The surface this nanobody covers combines a helical stretch, rich in charged and polar side chains, with a neighboring loop and strand. It belongs to an ABM domain-containing protein from Exophiala, of which the sequence below may be just one domain.

Target: MPIPVLVTVYPESDKVSRVEELVKWVTEEVRKNEPAVSDYRSYEGRGDEPEHTVFMIFFHIENEEELHKRKSLPHHQHIAKVTDEEQLMRRPLKYVVLNGLTQWSR

Starting nanobody: QVQLQESGGGTVQPGGSLKLSCSAAPEYIYIIGTMGWFRQAPGQEREFVAGIFLGDGSTYYADSVKGRFTISRDNAMNAVYLQMNSVKAEDTAVYYCAANMIADEEALKNGRRYWGQGTQVTVSS

A model of the two together, with the target as the first chain:
């Protein structure tokens, strides 16, 4: 069964626009190059202060082995390199593998 | 801060074997490109020992340990291991786990790394 995953991105307060640009860019790379990923959504977390801004990316992935393999893909390596070179993040990305609890839709 | 936890250090006789373990906190294992081991003897600088790419499992070694040490991973356990065989007195050191988000050998050896606290290995008769 596909695995639901949440990724939280923690931009430095003066790098929010740059990180947003990268989130949009990587979203398209994932669509094109990661067929194991589905139901992909990203959000900016609204907060009272710029140092509390986060981006949250939610998706399903076919299995945990695919999740481990992603880090070596060119677009993920590009993000890792740019993040380091431009010092974009106040802390590393956080991955949480989720268990389904409830859902409904209108 | 990426948290790395080493274990498995201890005392071993020359020619013996020892297995070190390192785990990363679960929230970070999926973003780490390469992990590996460094060691530091008293009065020496830290030196690279072995590394592994977590995406495909390929490995790289310092010349001084090739053929004697093997690095491996267990993605299900979020762990990386260093199997030390045919140990010598000069292998005595504090062994440190290291990680880099970039999946590149040079990044682990010389880039901005995350470090564990270290585990002592002592080779003595």
């Amino acid at each position: 069964m596909p695995i639901p995953v949440l990724v939280t991105v923690y931009p430095e307060s003066d790098k929010v626009s740059r990180v947003e640009e990268l989130v949009k860019w990587v979203t398209e790379e994932v669509r094109k190059n990661e067929p194991a990923v589905s139901d992909y959504r990203s959000y900016e977390g609204r907060g009272d202060e710029p140092e509390h801004t986060v981006f949250m990316i939610f998706f399903h992935i076919e299995n945990e082995e695919e999740l481990h393999k992603r880090k070596s893909l060119p677009h993920h390596q590009h993000i890792a390199k740019v993040t380091d070179e431009e010092q974009l993040m106040r802390r590393p990305l956080k991955y949480v593998v989720l268990n389904g609890l409830t859902q409904w839709s209108r | 801060q990426v948290q790395l936890q080493e274990s498995g250090g201890g005392t071993v006789q020359p020619g013996g074997s020892l297995k070190l373990s390192c785990s990363a906190a679960p929230e970070y294992i999926y973003i780490i490109g390469t992990m590996g081991w460094f060691r530091q003897a008293p009065g020496q600088e830290r030196e690279f020992v072995a590394g592994i790419f977590l995406g495909d499992g390929s490995t790289y070694y310092a010349d001084s340990v090739k053929g004697r040490f093997t690095i491996s991973r267990d993605n299900a356990m979020n762990a990386v291991y260093l199997q030390m065989n045919s140990v010598k007195a000069e292998d005595t050191a504090v062994y440190y786990c290291a990680a880099n988000m970039i999946a590149d050998e040079e990044a682990l050896k010389n880039g901005r790394r995350y470090w564990g606290q270290g585990t002592q290995v002592t080779v003595s008769s």

Residues are numbered sequentially along each chain, not by an antibody scheme, and CDR1 to CDR3 are the binder's variable loops. All structures and binding outcomes here are computational estimates, and none has been measured. Each step mutates the running best, initially the starting nanobody.

## Step 1: Ile102

True or false: mutating binder Ile102 to Leu strengthens predicted binding.

Prediction: False; binding gets weaker. Both side chains rest against the target's helical Ala80 and Lys81, so the contacts do not explain the loss. Isoleucine's shape may suit this CDR3 position better.

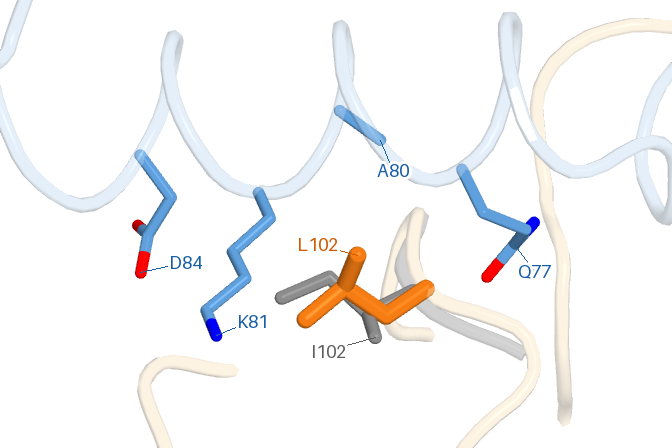
Ile102 to Leu, with the old side chain gray, the new one orange, and target Gln77, Ala80, Lys81 and Asp84 blue. In every panel, a dashed line is a polar contact in that particular model; the text counts only contacts that most of the models share.

## Step 2: Tyr28

Is Tyr28 to Leu positive, negative or null for predicted affinity?

Prediction: Negative, most likely. This CDR1 tyrosine lies against target Pro92, while the leucine variant cannot be placed reliably. Aromatic rings stack well on proline, which may be what leucine lacks.

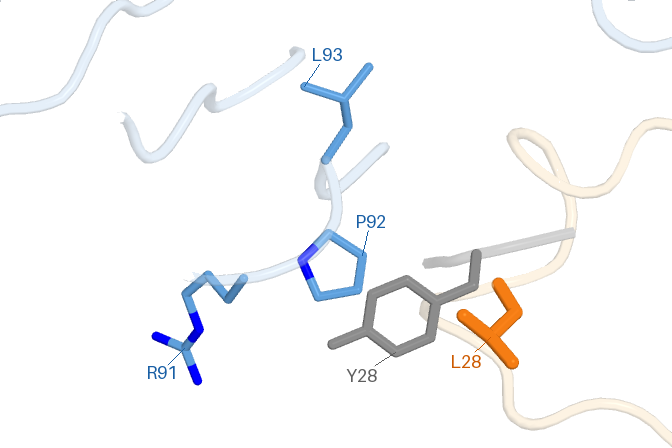
Tyr28 to Leu beside target Arg91, Pro92 and Leu93.

## Step 3: Tyr30

Following Tyr30 to Asp, how does the binder compare with the running best?

Prediction: It is expected to bind far worse. In CDR1, Tyr30 hydrogen-bonds to target Glu64 and nestles among Leu67, His68, Tyr95 and Val97. The variant's placement is uncertain, but a short, charged side chain seems a poor fit for this partly hydrophobic site.

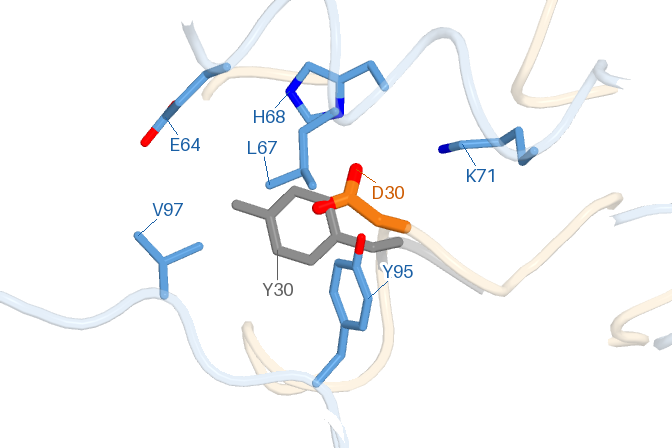
Tyr30 to Asp among target Glu64, Leu67, His68, Tyr95 and Val97.

## Step 4: Ile31

How would you describe the impact of Ile31 to Phe on modelled binding?

Prediction: Negative, most likely. Ile31 in CDR1 meets target Pro92, Leu93 and Tyr95. No dependable arrangement emerges with phenylalanine, whose ring may not fit the space isoleucine occupies.

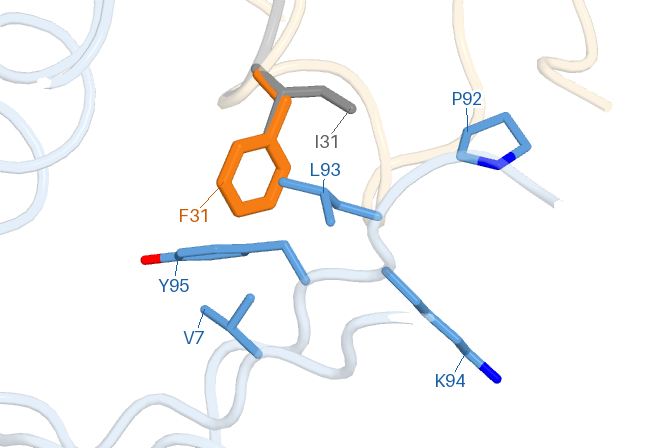
Ile31 to Phe near target Pro92, Leu93 and Tyr95.

## Step 5: Leu54

Does Leu54 to Arg improve recognition of the target?

Prediction: No, computed recognition worsens sharply. Leu54 in CDR2 leans on target Lys71. Arginine would bring a positive charge toward that lysine, though repulsion is only an inference because the variant's position is unresolved.

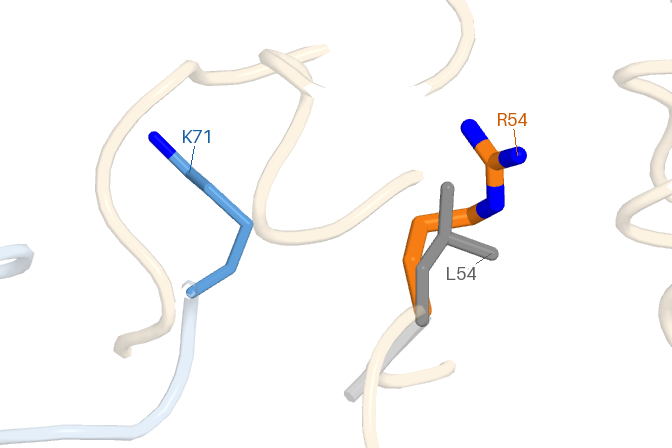
Leu54 to Arg beside target Lys71.

## Step 6: Tyr30

Suppose you could order the Tyr30 to Ala variant. Would it bind better or worse than the running best?

Prediction: Much worse; expected binding drops steeply. Alanine removes both the hydroxyl that bonds to target Glu64 and the ring spanning helix and strand, and no reliable complex emerges. Since alanine is neutral, aspartate's charge is probably not the whole explanation for step 3.

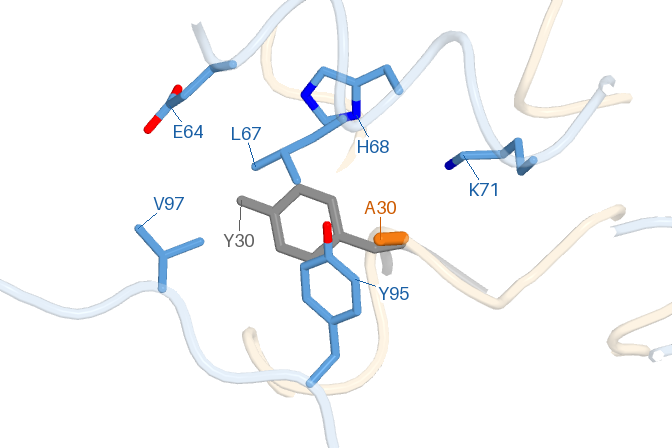
Tyr30 to Ala among target Glu64, Leu67, His68, Tyr95 and Val97.

## Step 7: Gly33

True or false: Gly33 to Ala strengthens binding to the target.

Prediction: True, modelled binding improves. This CDR1 glycine grazes target Lys71, and alanine also brushes Gln77. Elsewhere, binder Met101 gains a backbone hydrogen bond to target Gln77, so the methyl group may help indirectly by settling the loops. Ala33 joins the running best.

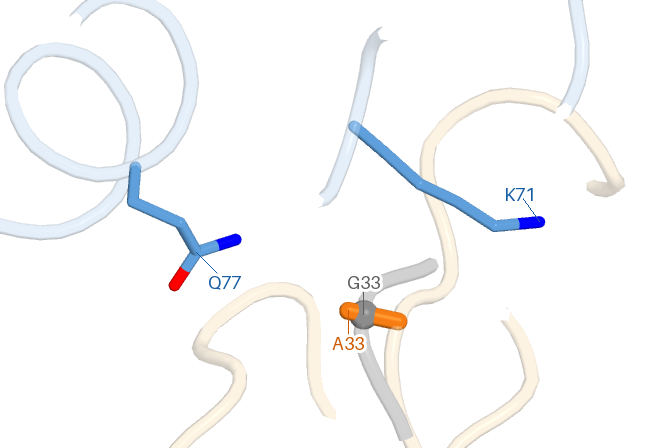
Gly33 to Ala near target Lys71 and Gln77.

## Step 8: Ile102 and Asp104

Together, are Ile102 to Thr and Asp104 to Glu positive, negative or null for predicted affinity?

Prediction: Strongly negative, most likely. In CDR3, threonine only skims target Gln77 and Ala80, where isoleucine sits against Ala80 and Lys81. Asp104's salt bridge to target Lys81 goes, with no lasting contact from glutamate, and binder Met101 loses its hydrogen bond. Neither mutation can be blamed alone.

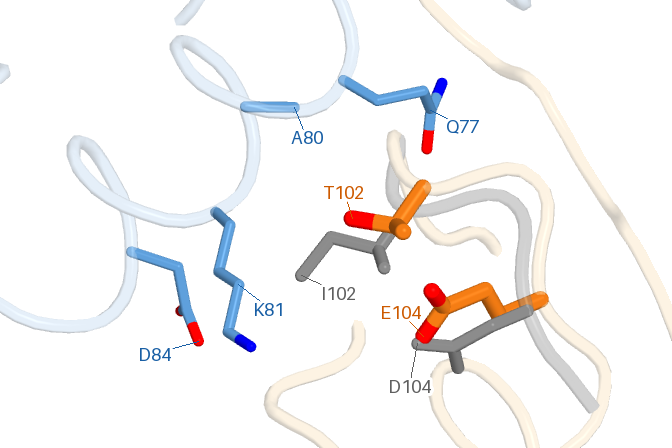
Ile102 to Thr and Asp104 to Glu facing target Gln77, Ala80, Lys81 and Asp84.

## Step 9: Asp104

Following Asp104 to His, how does the binder compare with the running best?

Prediction: It is expected to bind comparably. Histidine gives up the salt bridge to target Lys81 and finds no consistent partner, suggesting that the bridge is dispensable here. The running best keeps Asp104.

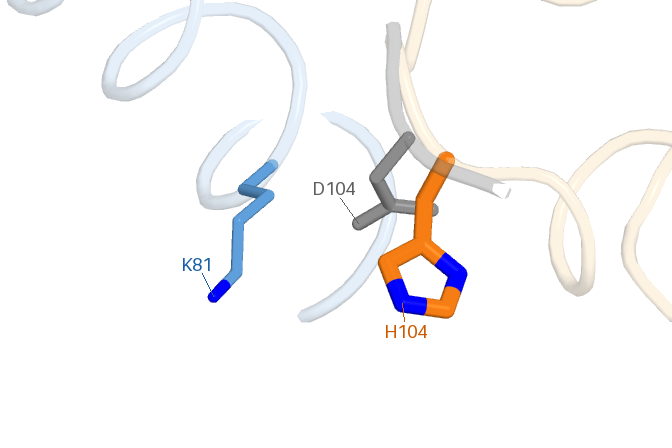
Asp104 to His near target Lys81.

## Step 10: Ile29

What is the impact of Ile29 to Pro on computed binding?

Prediction: Very negative, most likely. Ile29 in CDR1 touches target His68 and makes a backbone hydrogen bond to Lys71. The variant has no trustworthy placement; proline restricts the backbone and lacks an amide hydrogen, so it may distort the loop.

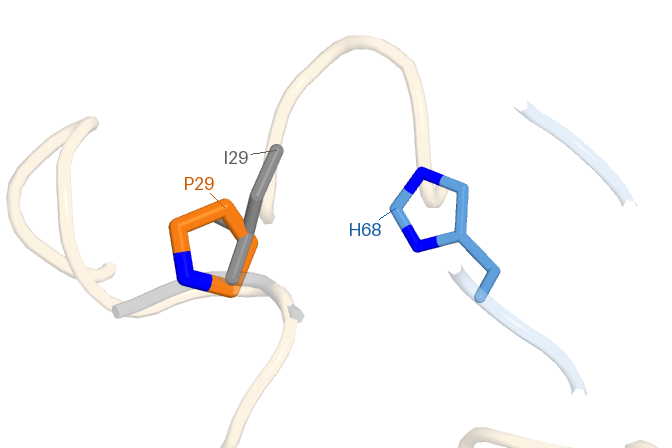
Ile29 to Pro beside target His68.

## Step 11: Asp104

Does Asp104 to Tyr confer improved recognition of the target?

Prediction: No, predicted recognition worsens greatly. Aspartate pairs with target Lys81, whereas the tyrosine variant cannot be positioned with confidence. Histidine loses that pairing at little cost, so tyrosine's greater bulk is a likelier cause than the missing charge.

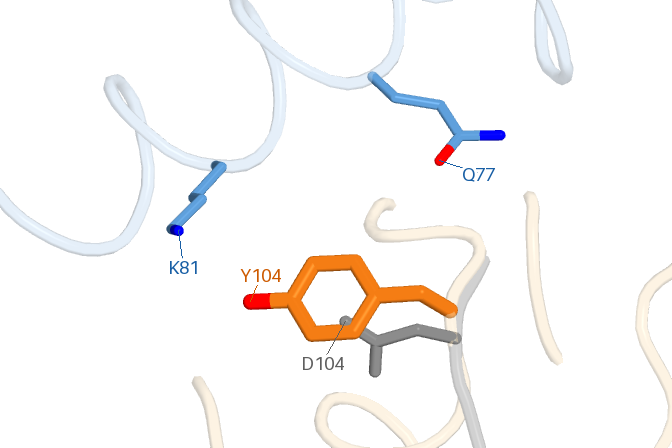
Asp104 to Tyr near target Gln77 and Lys81.

## Step 12: Met101 and Asp104

You are considering a variant with Met101 to Phe and Asp104 to Glu. Would it bind better or worse than the running best?

Prediction: Better; expected binding improves. Like methionine, Phe101 in CDR3 contacts target Pro92 and hydrogen-bonds through its backbone to Gln77. Glu104 retains the salt bridge to target Lys81, unlike in step 8. These unchanged contacts do not explain the gain, and neither mutation is tested alone. Both are carried forward.

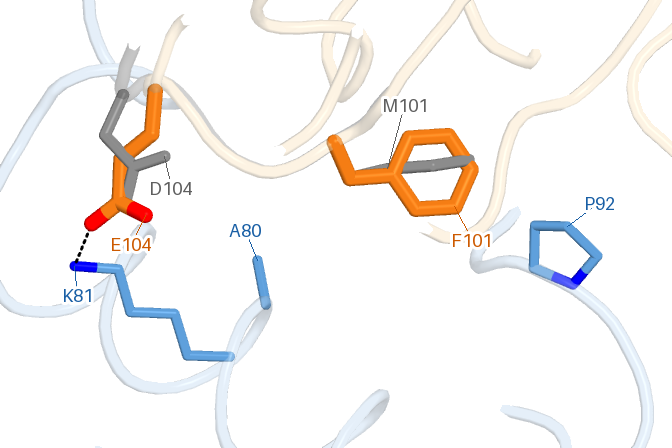
Met101 to Phe and Asp104 to Glu with target Ala80, Lys81 and Pro92.

## Step 13: Ile31

True or false: Ile31 to Leu strengthens binding to the target.

Prediction: False; modelled binding gets much weaker. Leucine still meets target Leu93 and Tyr95, but the binder shifts, and its Glu27 loses both contact with target Lys94 and a backbone-to-backbone hydrogen bond with Tyr95. Together with step 4, this suggests that isoleucine's particular shape helps align CDR1 with the strand.

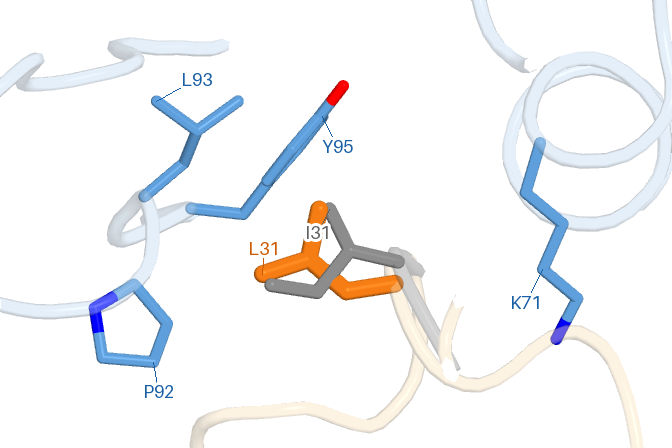
Ile31 to Leu among target Lys71, Pro92, Leu93 and Tyr95.

## Step 14: Gly55

Would you rate Gly55 to Asn as positive, negative or null for predicted affinity?

Prediction: Positive, most likely. This CDR2 glycine scarcely reaches target Ser72. Asparagine hydrogen-bonds to that serine and to the backbone of target His68, while lying against Lys71. Its amide, both donor and acceptor, appears well matched to this polar patch. Asn55 enters the running best.

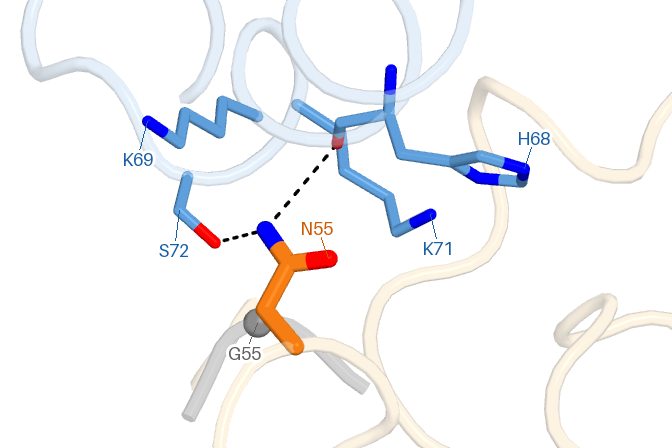
Gly55 to Asn beside target His68, Lys69, Lys71 and Ser72.

## Step 15: Tyr30 and Ile102

Following Tyr30 to Gln and Ile102 to Ala, how does the binder compare with the running best?

Prediction: It is expected to bind far worse. The mutations remove the ring between the target's helix and strand and shorten the side chain covering target Ala80 and Lys81. The resulting complex is uncertain, and their separate effects are unknown.

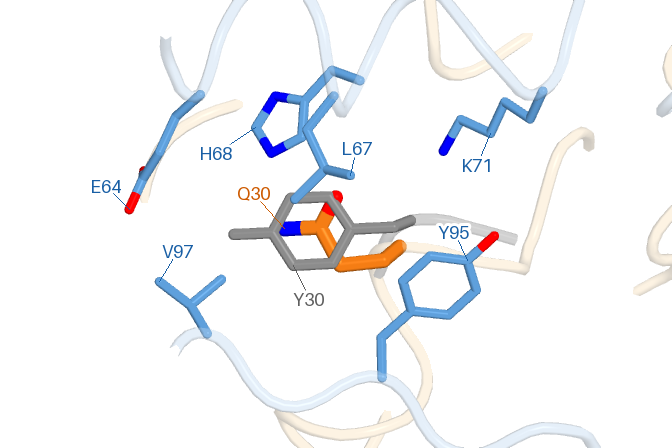
Tyr30 to Gln among target Glu64, Leu67, His68, Tyr95 and Val97.

## Step 16: Tyr30

In the current running best, how does Tyr30 to Asp affect computed binding?

Prediction: Negatively, most likely. Aspartate still touches target Leu67, His68 and Tyr95 and adds a hydrogen bond to His68, but loses Glu64 and Val97.

Nearby, binder Ile32 gains a backbone hydrogen bond to target Lys71, and binder Asn55 settles against target Ser72 while losing its bond to His68. Binder Tyr28 and Ile29 part from target Leu93 and His68, respectively. The new contacts apparently cannot replace what tyrosine provides.

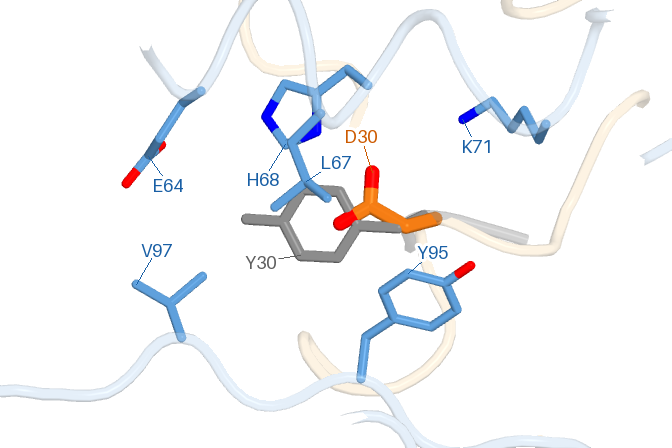
Tyr30 to Asp with target Glu64, Leu67, His68, Lys71, Tyr95 and Val97.

## Step 17: Tyr114

Does Tyr114 to Met improve recognition of the target?

Prediction: No, modelled recognition becomes far poorer. Tyr114 in CDR3 rests on target Pro92, and the variant's placement is unreliable. As with binder Tyr28, a flat ring may suit that proline better than an aliphatic chain.

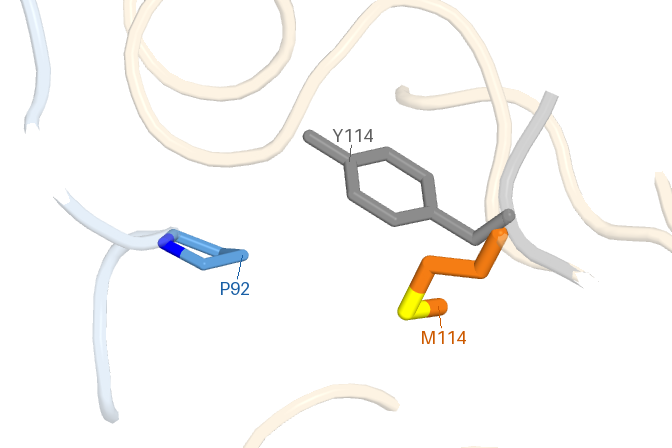
Tyr114 to Met near target Pro92, with the variant laid onto the earlier design's pose.

## Step 18: Ile102

If you order the Ile102 to Glu variant, should it bind better or worse than the running best?

Prediction: Worse; expected binding drops. Glutamate keeps contact with target Ala80 and Lys81 but brings its negative charge close to Asp84, and binder Glu104 loses its salt bridge. Repulsion plausibly contributes, although leucine's result suggests that shape matters too.

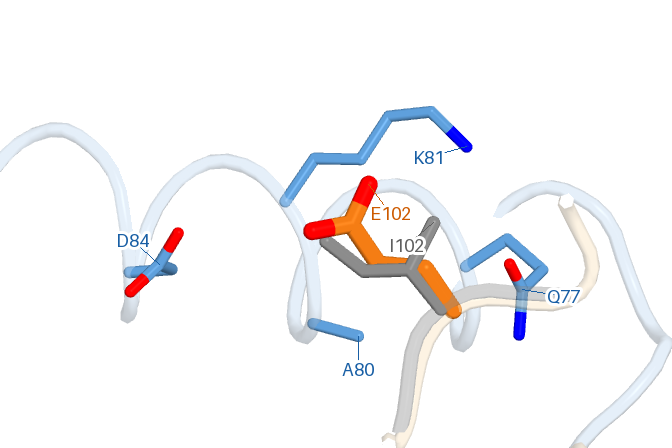
Ile102 to Glu facing target Gln77, Ala80, Lys81 and Asp84.

## The resulting design

The overall best comes from step 14 and combines Gly33 to Ala, Gly55 to Asn, Met101 to Phe and Asp104 to Glu. It is predicted to bind far better than the starting nanobody, with a confidently modelled interface.

Final nanobody: QVQLQESGGGTVQPGGSLKLSCSAAPEYIYIIATMGWFRQAPGQEREFVAGIFLNDGSTYYADSVKGRFTISRDNAMNAVYLQMNSVKAEDTAVYYCAANFIAEEEALKNGRRYWGQGTQVTVSS

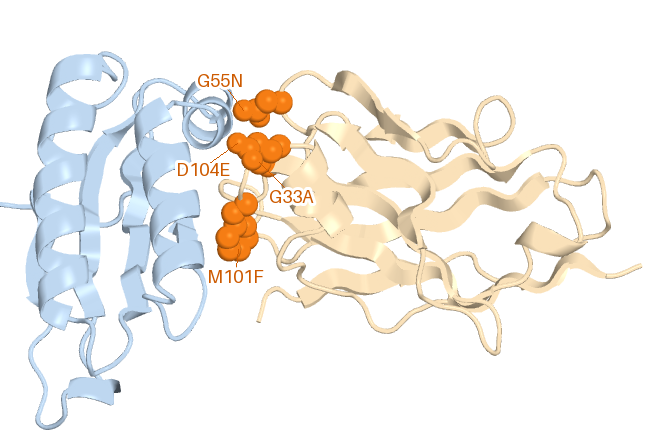
The whole final complex, with the target pale blue, the binder pale orange, and side chains that differ from the start as orange spheres.

## What this target wants

The predictions favor a CDR1 with tyrosine at 30 spanning helix and strand, isoleucine at 29 and 31, and the backbone of Glu27 paired with target Tyr95. They prefer alanine to glycine at 33, and a hydrogen-bonding asparagine at 55 in CDR2.

Around target Pro92, they favor aromatic rings at binder positions 28 and 114, with Phe101 supported only in combination with Glu104. Against target Ala80 and Lys81, isoleucine is the best residue tried at 102, while binder Arg112, never mutated, pairs with target Asp84.

They disfavor shrinking Tyr30, proline at 29, tyrosine at 104, and like charges near target Lys71 or Asp84. Even leucine is a poor predicted substitute for isoleucine at 31 or 102, so these positions appear to need a specific branched shape as well as a hydrophobic side chain.